Engineer: The target is 4-hydroxy-4-methyl-2-oxoglutarate aldolase from Marinococcus: MGRTADICDEYGNEVFVANEPFLSHGPARSFEGPIETVRVFEDNVLVEQALGDIPAGSILVVDGGGSSRRALLGDNLAEIAVNRGLAGIIVNGAIRDSDELREMDVRVFSRFTNPRKSVKEGRGERSIPVDFADVTWTPGDYVYADSDGIVLLPAKS

The starting binder is a nanobody, numbered sequentially: QVQLVESGGGLVQAGDSLRVSCAGSGFPFFVRPMGWFRQAPGKEREFVASIFFDGDTNYADSVRGRFTISRDNAESMMYLQMNSLKPEDTAVYYCAAAKSWNVALTSEDDVAYWGQGTQVTVSS

Computed backbone of the complex, before any changes:
Amino acid sequence: MGRTADICDEYGNEVFVANEPFLSHGPARSFEGPIETVRVFEDNVLVEQALGDIPAGSILVVDGGGSSRRALLGDNLAEIAVNRGLAGIIVNGAIRDSDELREMDVRVFSRFTNPRKSVKEGRGERSIPVDFADVTWTPGDYVYADSDGIVLLPAKS
Amino acid sequence: QVQLVESGGGLVQAGDSLRVSCAGSGFPFFVRPMGWFRQAPGKEREFVASIFFDGDTNYADSVRGRFTISRDNAESMMYLQMNSLKPEDTAVYYCAAAKSWNVALTSEDDVAYWGQGTQVTVSS
């Protein structure tokens, strides 16, 4: 409870805080794990692909460019994450099916909600550093998330 | 104030098993790599095993396959299960906490905090 605050007190400027508010979806308010990244814009093909193949215990970080206009994830994609034992999903963008997600054992943070689905043209990039919320999210970094926010621990270079 | 308190040491016979424990307090245990070092009489302290905050482990060659390190981050506990003990395993066993979250903790230079040690004696 307050594990993100404890990390910040212990490590100060060596760790990074995501400086944007995120909506929490699902019953759990905390999660942790190594991250994998995807960068997309209103297109969720690579989001589904990553949910299907990244290691169990991973957090998927979805940089959707901050678009509020189309959901990158709904209950069907969230169910993939539950079934594959992913630790969580962080979305710089919109999701949908919030009521359904509240009844699922899923851990999703997003900037927005929007009922309109994404297109499926397959545009984007995976496994690259992404930048949002004043943080660079690099594959292999470790994240702690709770009710106070999200803290990123860089992997040792 | 940081404290590491070992327990569970004792006298056993060769071939026996023993489990030692370390309780950590005064720091965020859940994010800190932890480990065990040991010092036999007349010898320098040596690395035994370490465990990253996410559960990845390292072992000295002399104990691999016989010893298992584990941690319980919720209870701020670390354990060393020692099976098939040999007289050569006789030593004071020290709990250690790493300097930072990203340190593998395989050398004394990596250690920020030490426990007081617990004696393990293995008779033949």

Analyst: All structures and binding effects here are predictions, not measurements.

Engineer: What do the binder replacements P28->L, F30->V and F53->Y do to affinity?

Analyst: They sharply lower predicted affinity. Originally, P28 rests against target E10, F30 against target R3, I7 and Y144, and F53 against target Y142. The variant has no reliable pose, but valine may be too small to cover the surface that F30 does.

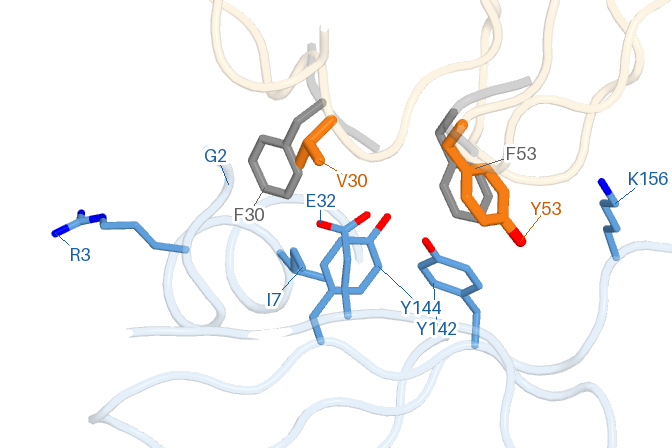
F30->V and F53->Y near target R3, I7, Y142 and Y144, with old side chains gray, new ones orange and target residues blue. The close-ups each come from a single predicted structure, whose polar contacts are dashed; a bond that most other predictions lack is treated as absent in the text.

Engineer: How does a variant with F30->V, F53->Y and N102->Y compare with the start?

Analyst: It is predicted to bind far more weakly. Binder N102 originally touches target K156, and the new contacts are uncertain. Both trials share F30->V and F53->Y, casting suspicion on that pair without separating them.

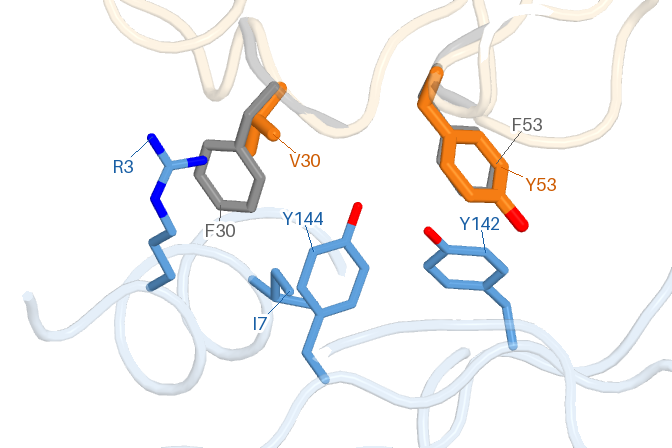
F30->V and F53->Y overlaid on the earlier pose, near target R3, I7, Y142 and Y144.

Engineer: Is F30->L with S100->T and W101->D an upgrade?

Analyst: No, a large predicted downgrade, with no dependable pose. In CDR3, S100 only grazes the target, but W101 lies against target Y11, E14, V15 and L153 and hydrogen-bonds to the backbone of target P154. Aspartate probably forfeits that packing and brings negative charge near target E14.

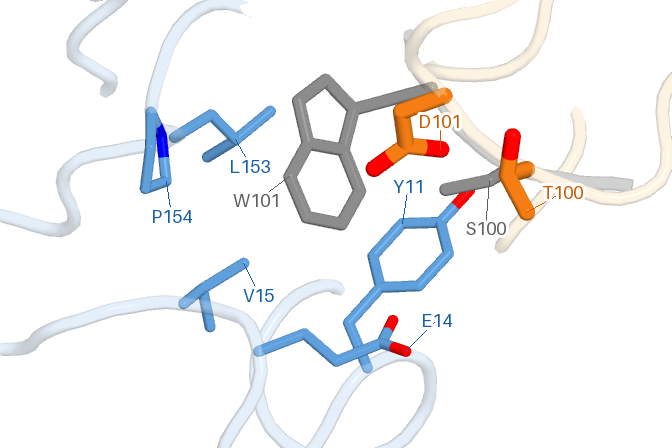
W101->D and S100->T overlaid on the earlier pose, near target Y11, E14, V15 and L153.

Engineer: What would you anticipate from P28->T and E108->A?

Analyst: A decline in predicted binding, so the start stays. Binder P28 meets target E10, while E108 has no lasting contact. With the variant's placement uncertain, the contacts offer little explanation.

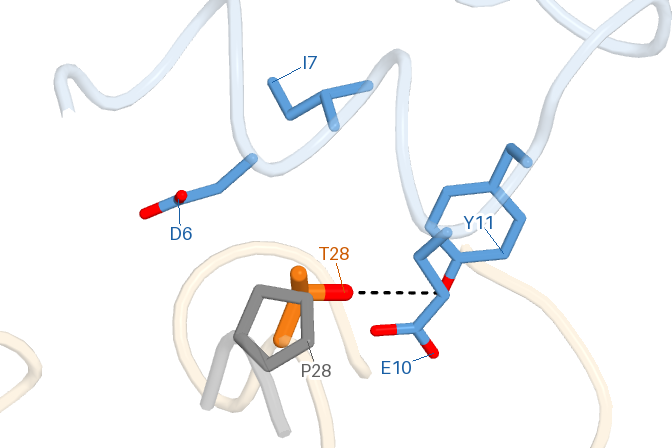
P28->T near target D6, I7, E10 and Y11.

Engineer: What do F27->A, K99->R and S100->K do to affinity?

Analyst: They raise predicted affinity, and all three are kept. Binder K99 has no steady contact, whereas R99 forms a salt bridge with target E14 and a backbone hydrogen bond to target Y11. K100 also pairs with that glutamate and leans on that tyrosine, both of which serine only brushes. A27 newly grazes target E10. Better charge pairing plausibly drives the gain.

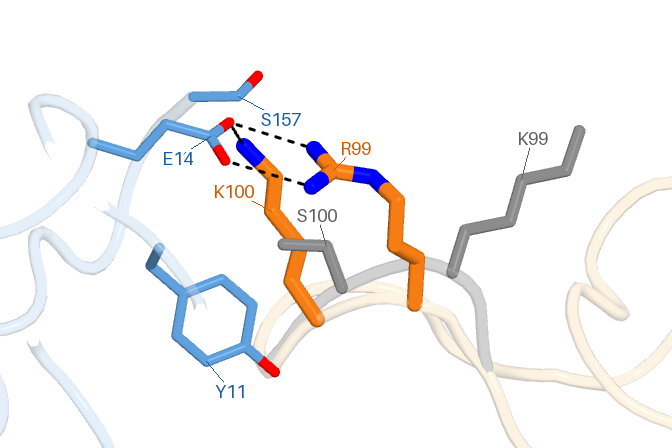
S100->K and K99->R near target Y11, E14 and S157.

Engineer: How does P28->V with D56->S compare with the best design so far?

Analyst: It is predicted to bind more tightly, and both carry forward. In this design, proline touches target D6 and E10; valine also reaches target I7 and Y11. Binder position 56 has no steady contact either way, so added nonpolar packing seems likelier, though removing a negative charge could also help.

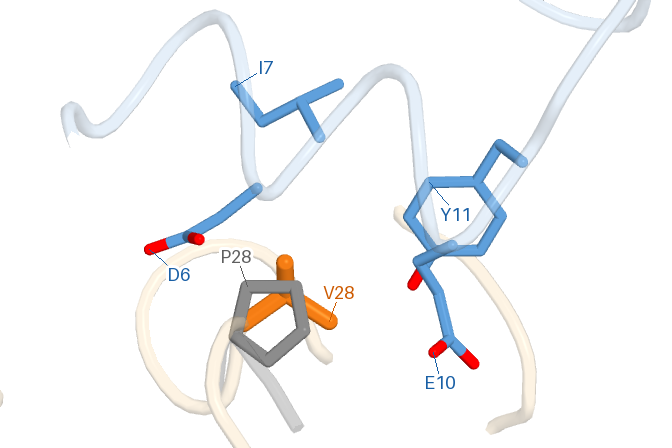
P28->V near target D6, I7, E10 and Y11.

Engineer: Is V31->L with V103->H and E108->A an upgrade?

Analyst: No, a large predicted downgrade. Binder V31 sits against target I7, Y11 and Y144, while the other two have no stable contact. The variant cannot be placed reliably, leaving the cause open.

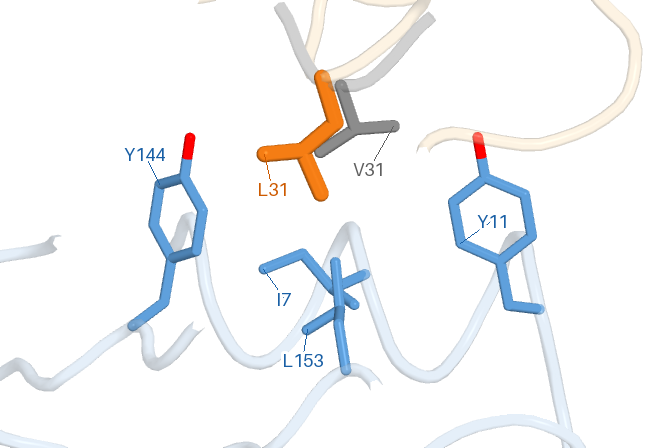
V31->L near target I7, Y11, Y144 and L153.

Engineer: What would you expect from V31->L with A98->G and A112->D?

Analyst: A predicted improvement, and all three are kept. Leucine retains target I7 and Y144 and trades target Y11 for L153, plausibly suiting this hydrophobic patch. Positions 98 and 112 still lack steady contacts. Elsewhere, binder N102 gains target S157 and V28 loses target I7. Since leucine is tolerated here, its companions probably explain the previous trial's loss.

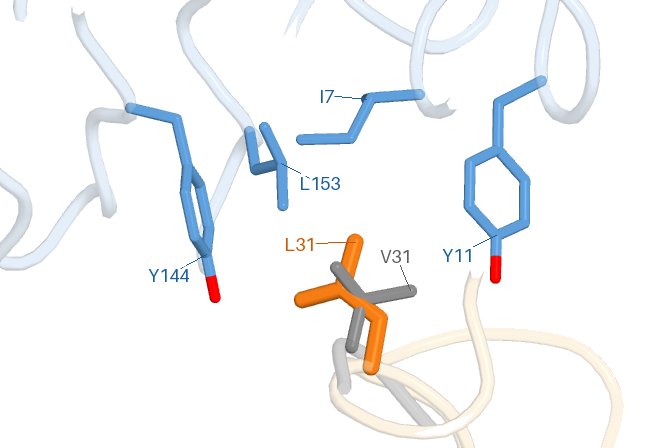
V31->L beside target I7, Y11, Y144 and L153.

Engineer: What do R32->F and R99->L do to affinity?

Analyst: Predicted affinity falls steeply. The binder's R32 and R99 form salt bridges with target E10 and E14, respectively. No trustworthy pose emerges, but neither hydrophobic replacement can pair with a carboxylate, which likely matters.

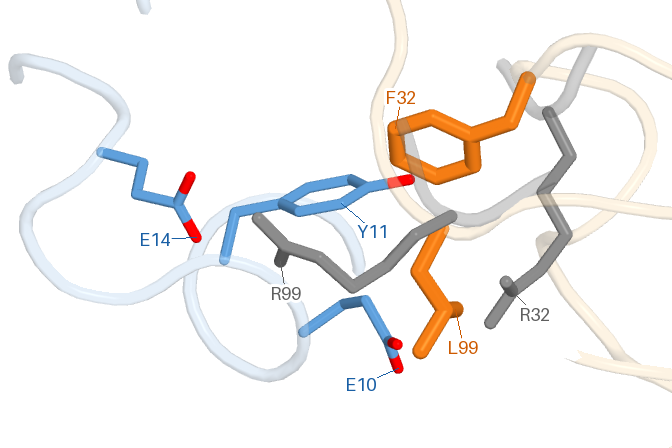
R99->L and R32->F overlaid on the earlier pose, near target E10, Y11 and E14.

Engineer: How does the V28->I, F30->W and N102->Y variant bind?

Analyst: Far more weakly than the best design so far, by prediction. Isoleucine adds target I7, and tryptophan keeps phenylalanine's partners. Tyrosine touches target K156 but gives up asparagine's contact with target S157 and its hydrogen bond to the target's P154 backbone. Binder A27 and K100 lose packing, while R99 gains contacts. These mixed changes do not readily explain so large a drop.

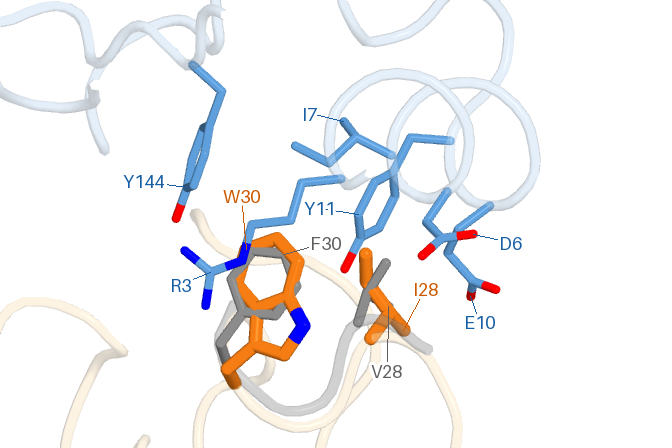
V28->I and F30->W near target R3, D6, I7, E10, Y11 and Y144.

Engineer: Is L31->G with R32->G and N102->L an upgrade?

Analyst: No, a severe predicted downgrade, with the pose unresolved. Glycines cannot supply L31's hydrophobic packing or R32's salt bridge to target E10, and may loosen CDR1. Leucine also lacks the amide of N102, which hydrogen-bonds to target P154.

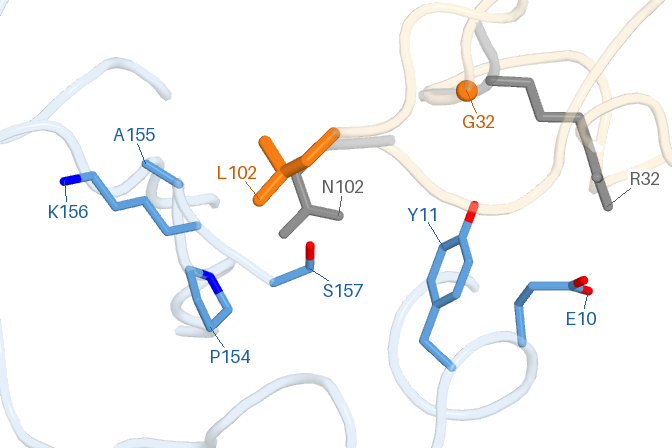
N102->L and R32->G overlaid on the earlier pose, near target E10, P154 and S157.

Engineer: What would you anticipate from V28->H, F53->M and N102->M?

Analyst: A steep decline in predicted binding. The new contacts are unclear, but histidine may fit poorly where valine meets target D6, E10 and Y11. The methionines remove a ring beside target Y142 and an amide beside target P154.

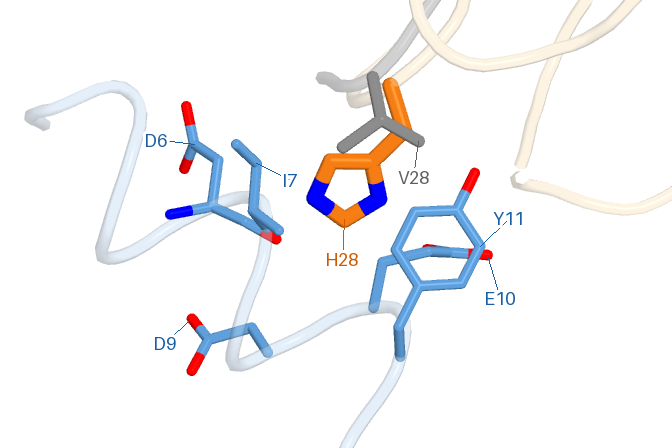
V28->H overlaid on the earlier pose, near target D6, I7, E10 and Y11.

Engineer: What do F30->L, L31->M and R99->K do to affinity?

Analyst: They lower predicted affinity. L30 loses target R3, and neither it nor M31 reaches target Y144, although both find other partners. K99 merely brushes target Y11, losing arginine's hydrogen bond and its salt bridge to target E14. As in the start, positive charge alone seems insufficient there. Binder A27 and V28 also lose packing.

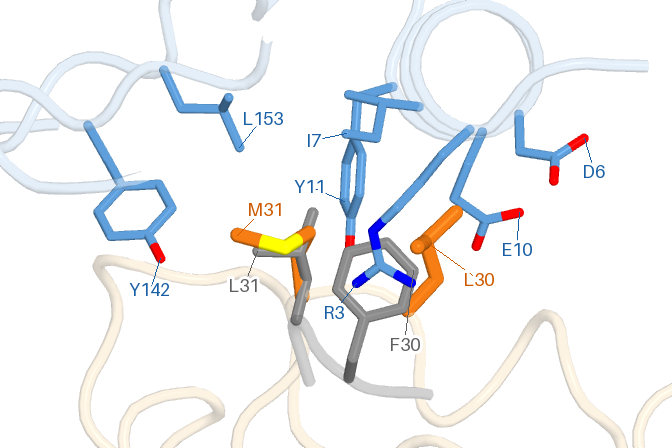
L31->M and F30->L near target R3, D6, I7, Y11, Y142 and L153.

Engineer: How does A27->V with F30->W and N102->D compare with the best design so far?

Analyst: Its modelled binding is weaker. Position 27 still touches target D6, but tryptophan loses target Y144, and aspartate loses the hydrogen bond to target P154. Unlike asparagine, its side chain cannot donate to a backbone carbonyl. Those losses may outweigh extra packing by binder V28 and K100.

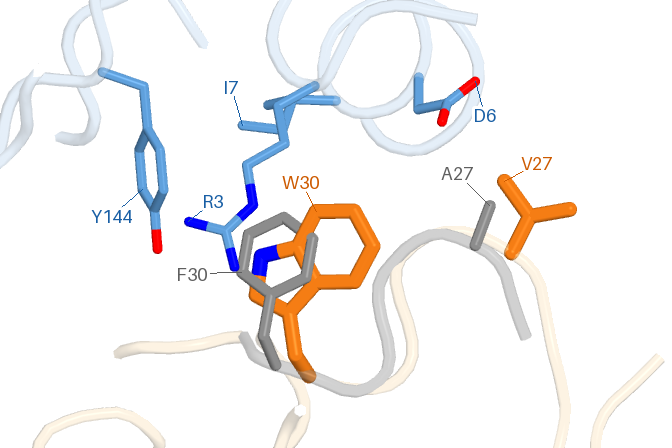
F30->W and A27->V near target R3, D6, I7 and Y144.

Engineer: Is R99->Y with N102->E an upgrade?

Analyst: No, a large predicted downgrade. Tyrosine keeps the backbone hydrogen bond to target Y11 and rests against it, but offers target E14 a hydrogen bond instead of a salt bridge. Glutamate only skims the target's C-terminal end, losing the bond to its P154. Both make the binder more negative, probably a poor match for this acidic site.

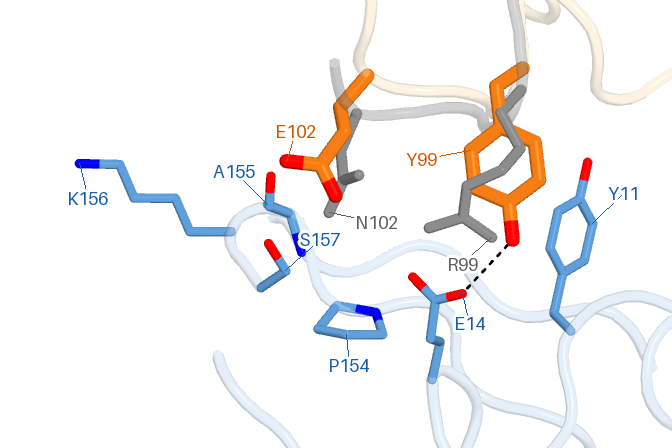
N102->E and R99->Y near target Y11, E14 and P154 through S157.

Engineer: What would you expect from V28->Q, R32->W and K100->H?

Analyst: A large decline in predicted binding, with no convincing pose. Tryptophan and mostly neutral histidine are unlikely to replace the salt bridges to target E10 and E14, and glutamine puts a longer, polar side chain where valine packs.

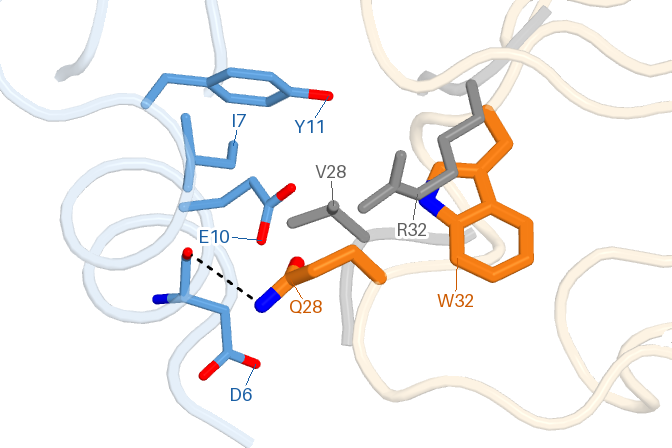
V28->Q and R32->W near target D6, I7, E10 and Y11.

Engineer: What do L31->E and N102->D do to affinity?

Analyst: They greatly lower computed affinity. The placement is uncertain, but glutamate would put a charge against target I7, Y144 and L153, where shedding water is likely costly. Aspartate again removes the donor facing target P154.

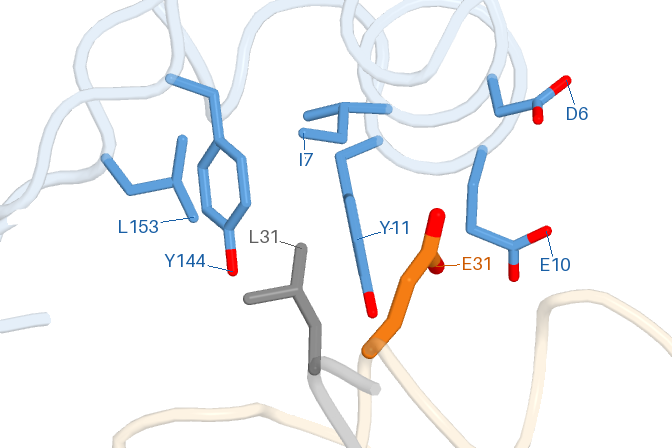
L31->E overlaid on the earlier pose, near target I7, Y11, Y144 and L153.

Engineer: How does the F30->I, R99->K and W101->F variant bind?

Analyst: Much more weakly than the best design so far, in the prediction, and without a settled pose. Phenylalanine is smaller than W101 and lacks its ring NH, the likely donor to target P154. Losing F30's ring and R99's reach toward target E14 may contribute too.

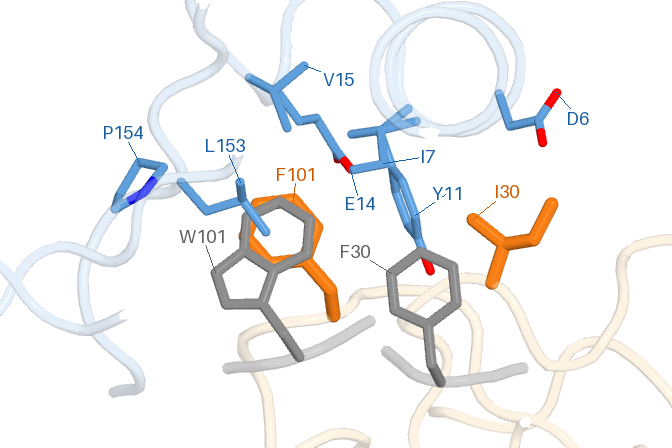
W101->F and F30->I near target I7, Y11, E14, V15, L153 and P154.

Engineer: Which design is best overall?

Analyst: The one carrying F27->A, P28->V, V31->L, D56->S, A98->G, K99->R, S100->K and A112->D, predicted to bind far better than the start: QVQLVESGGGLVQAGDSLRVSCAGSGAVFFLRPMGWFRQAPGKEREFVASIFFDGSTNYADSVRGRFTISRDNAESMMYLQMNSLKPEDTAVYYCAAGRKWNVALTSEDDVDYWGQGTQVTVSS

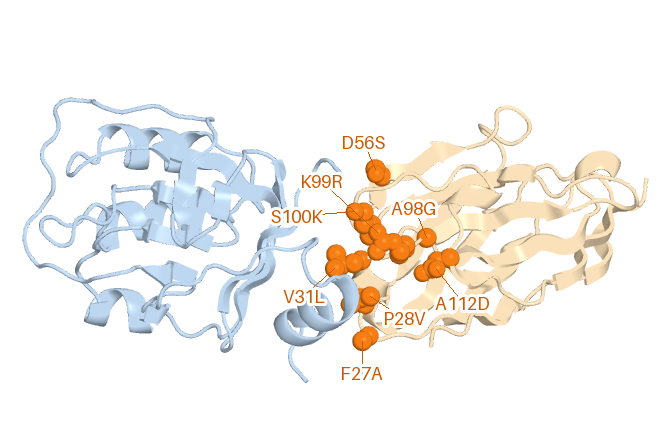
The final complex, with the target pale blue, the binder pale orange and changed side chains as orange spheres.

Engineer: What does this target want from a binder?

Analyst: The predictions favor hydrophobic packing flanked by positive charge. In CDR1, that means compact V28 against target D6, E10 and Y11, with aromatic F30 and aliphatic L31 over target I7 and Y144. In CDR2, F53 offers a ring to target Y142. Binder R32 pairs with target E10, and R99 and K100 with target E14. W101 spans target Y11, E14, V15 and L153, and both it and N102 hydrogen-bond to the target's P154 backbone.

The predictions disfavor removing those positive charges, resizing F30, shrinking W101, putting glycine or an acid at binder position 31, and replacing N102's amide. Because every replacement comes with others, each preference remains an inference.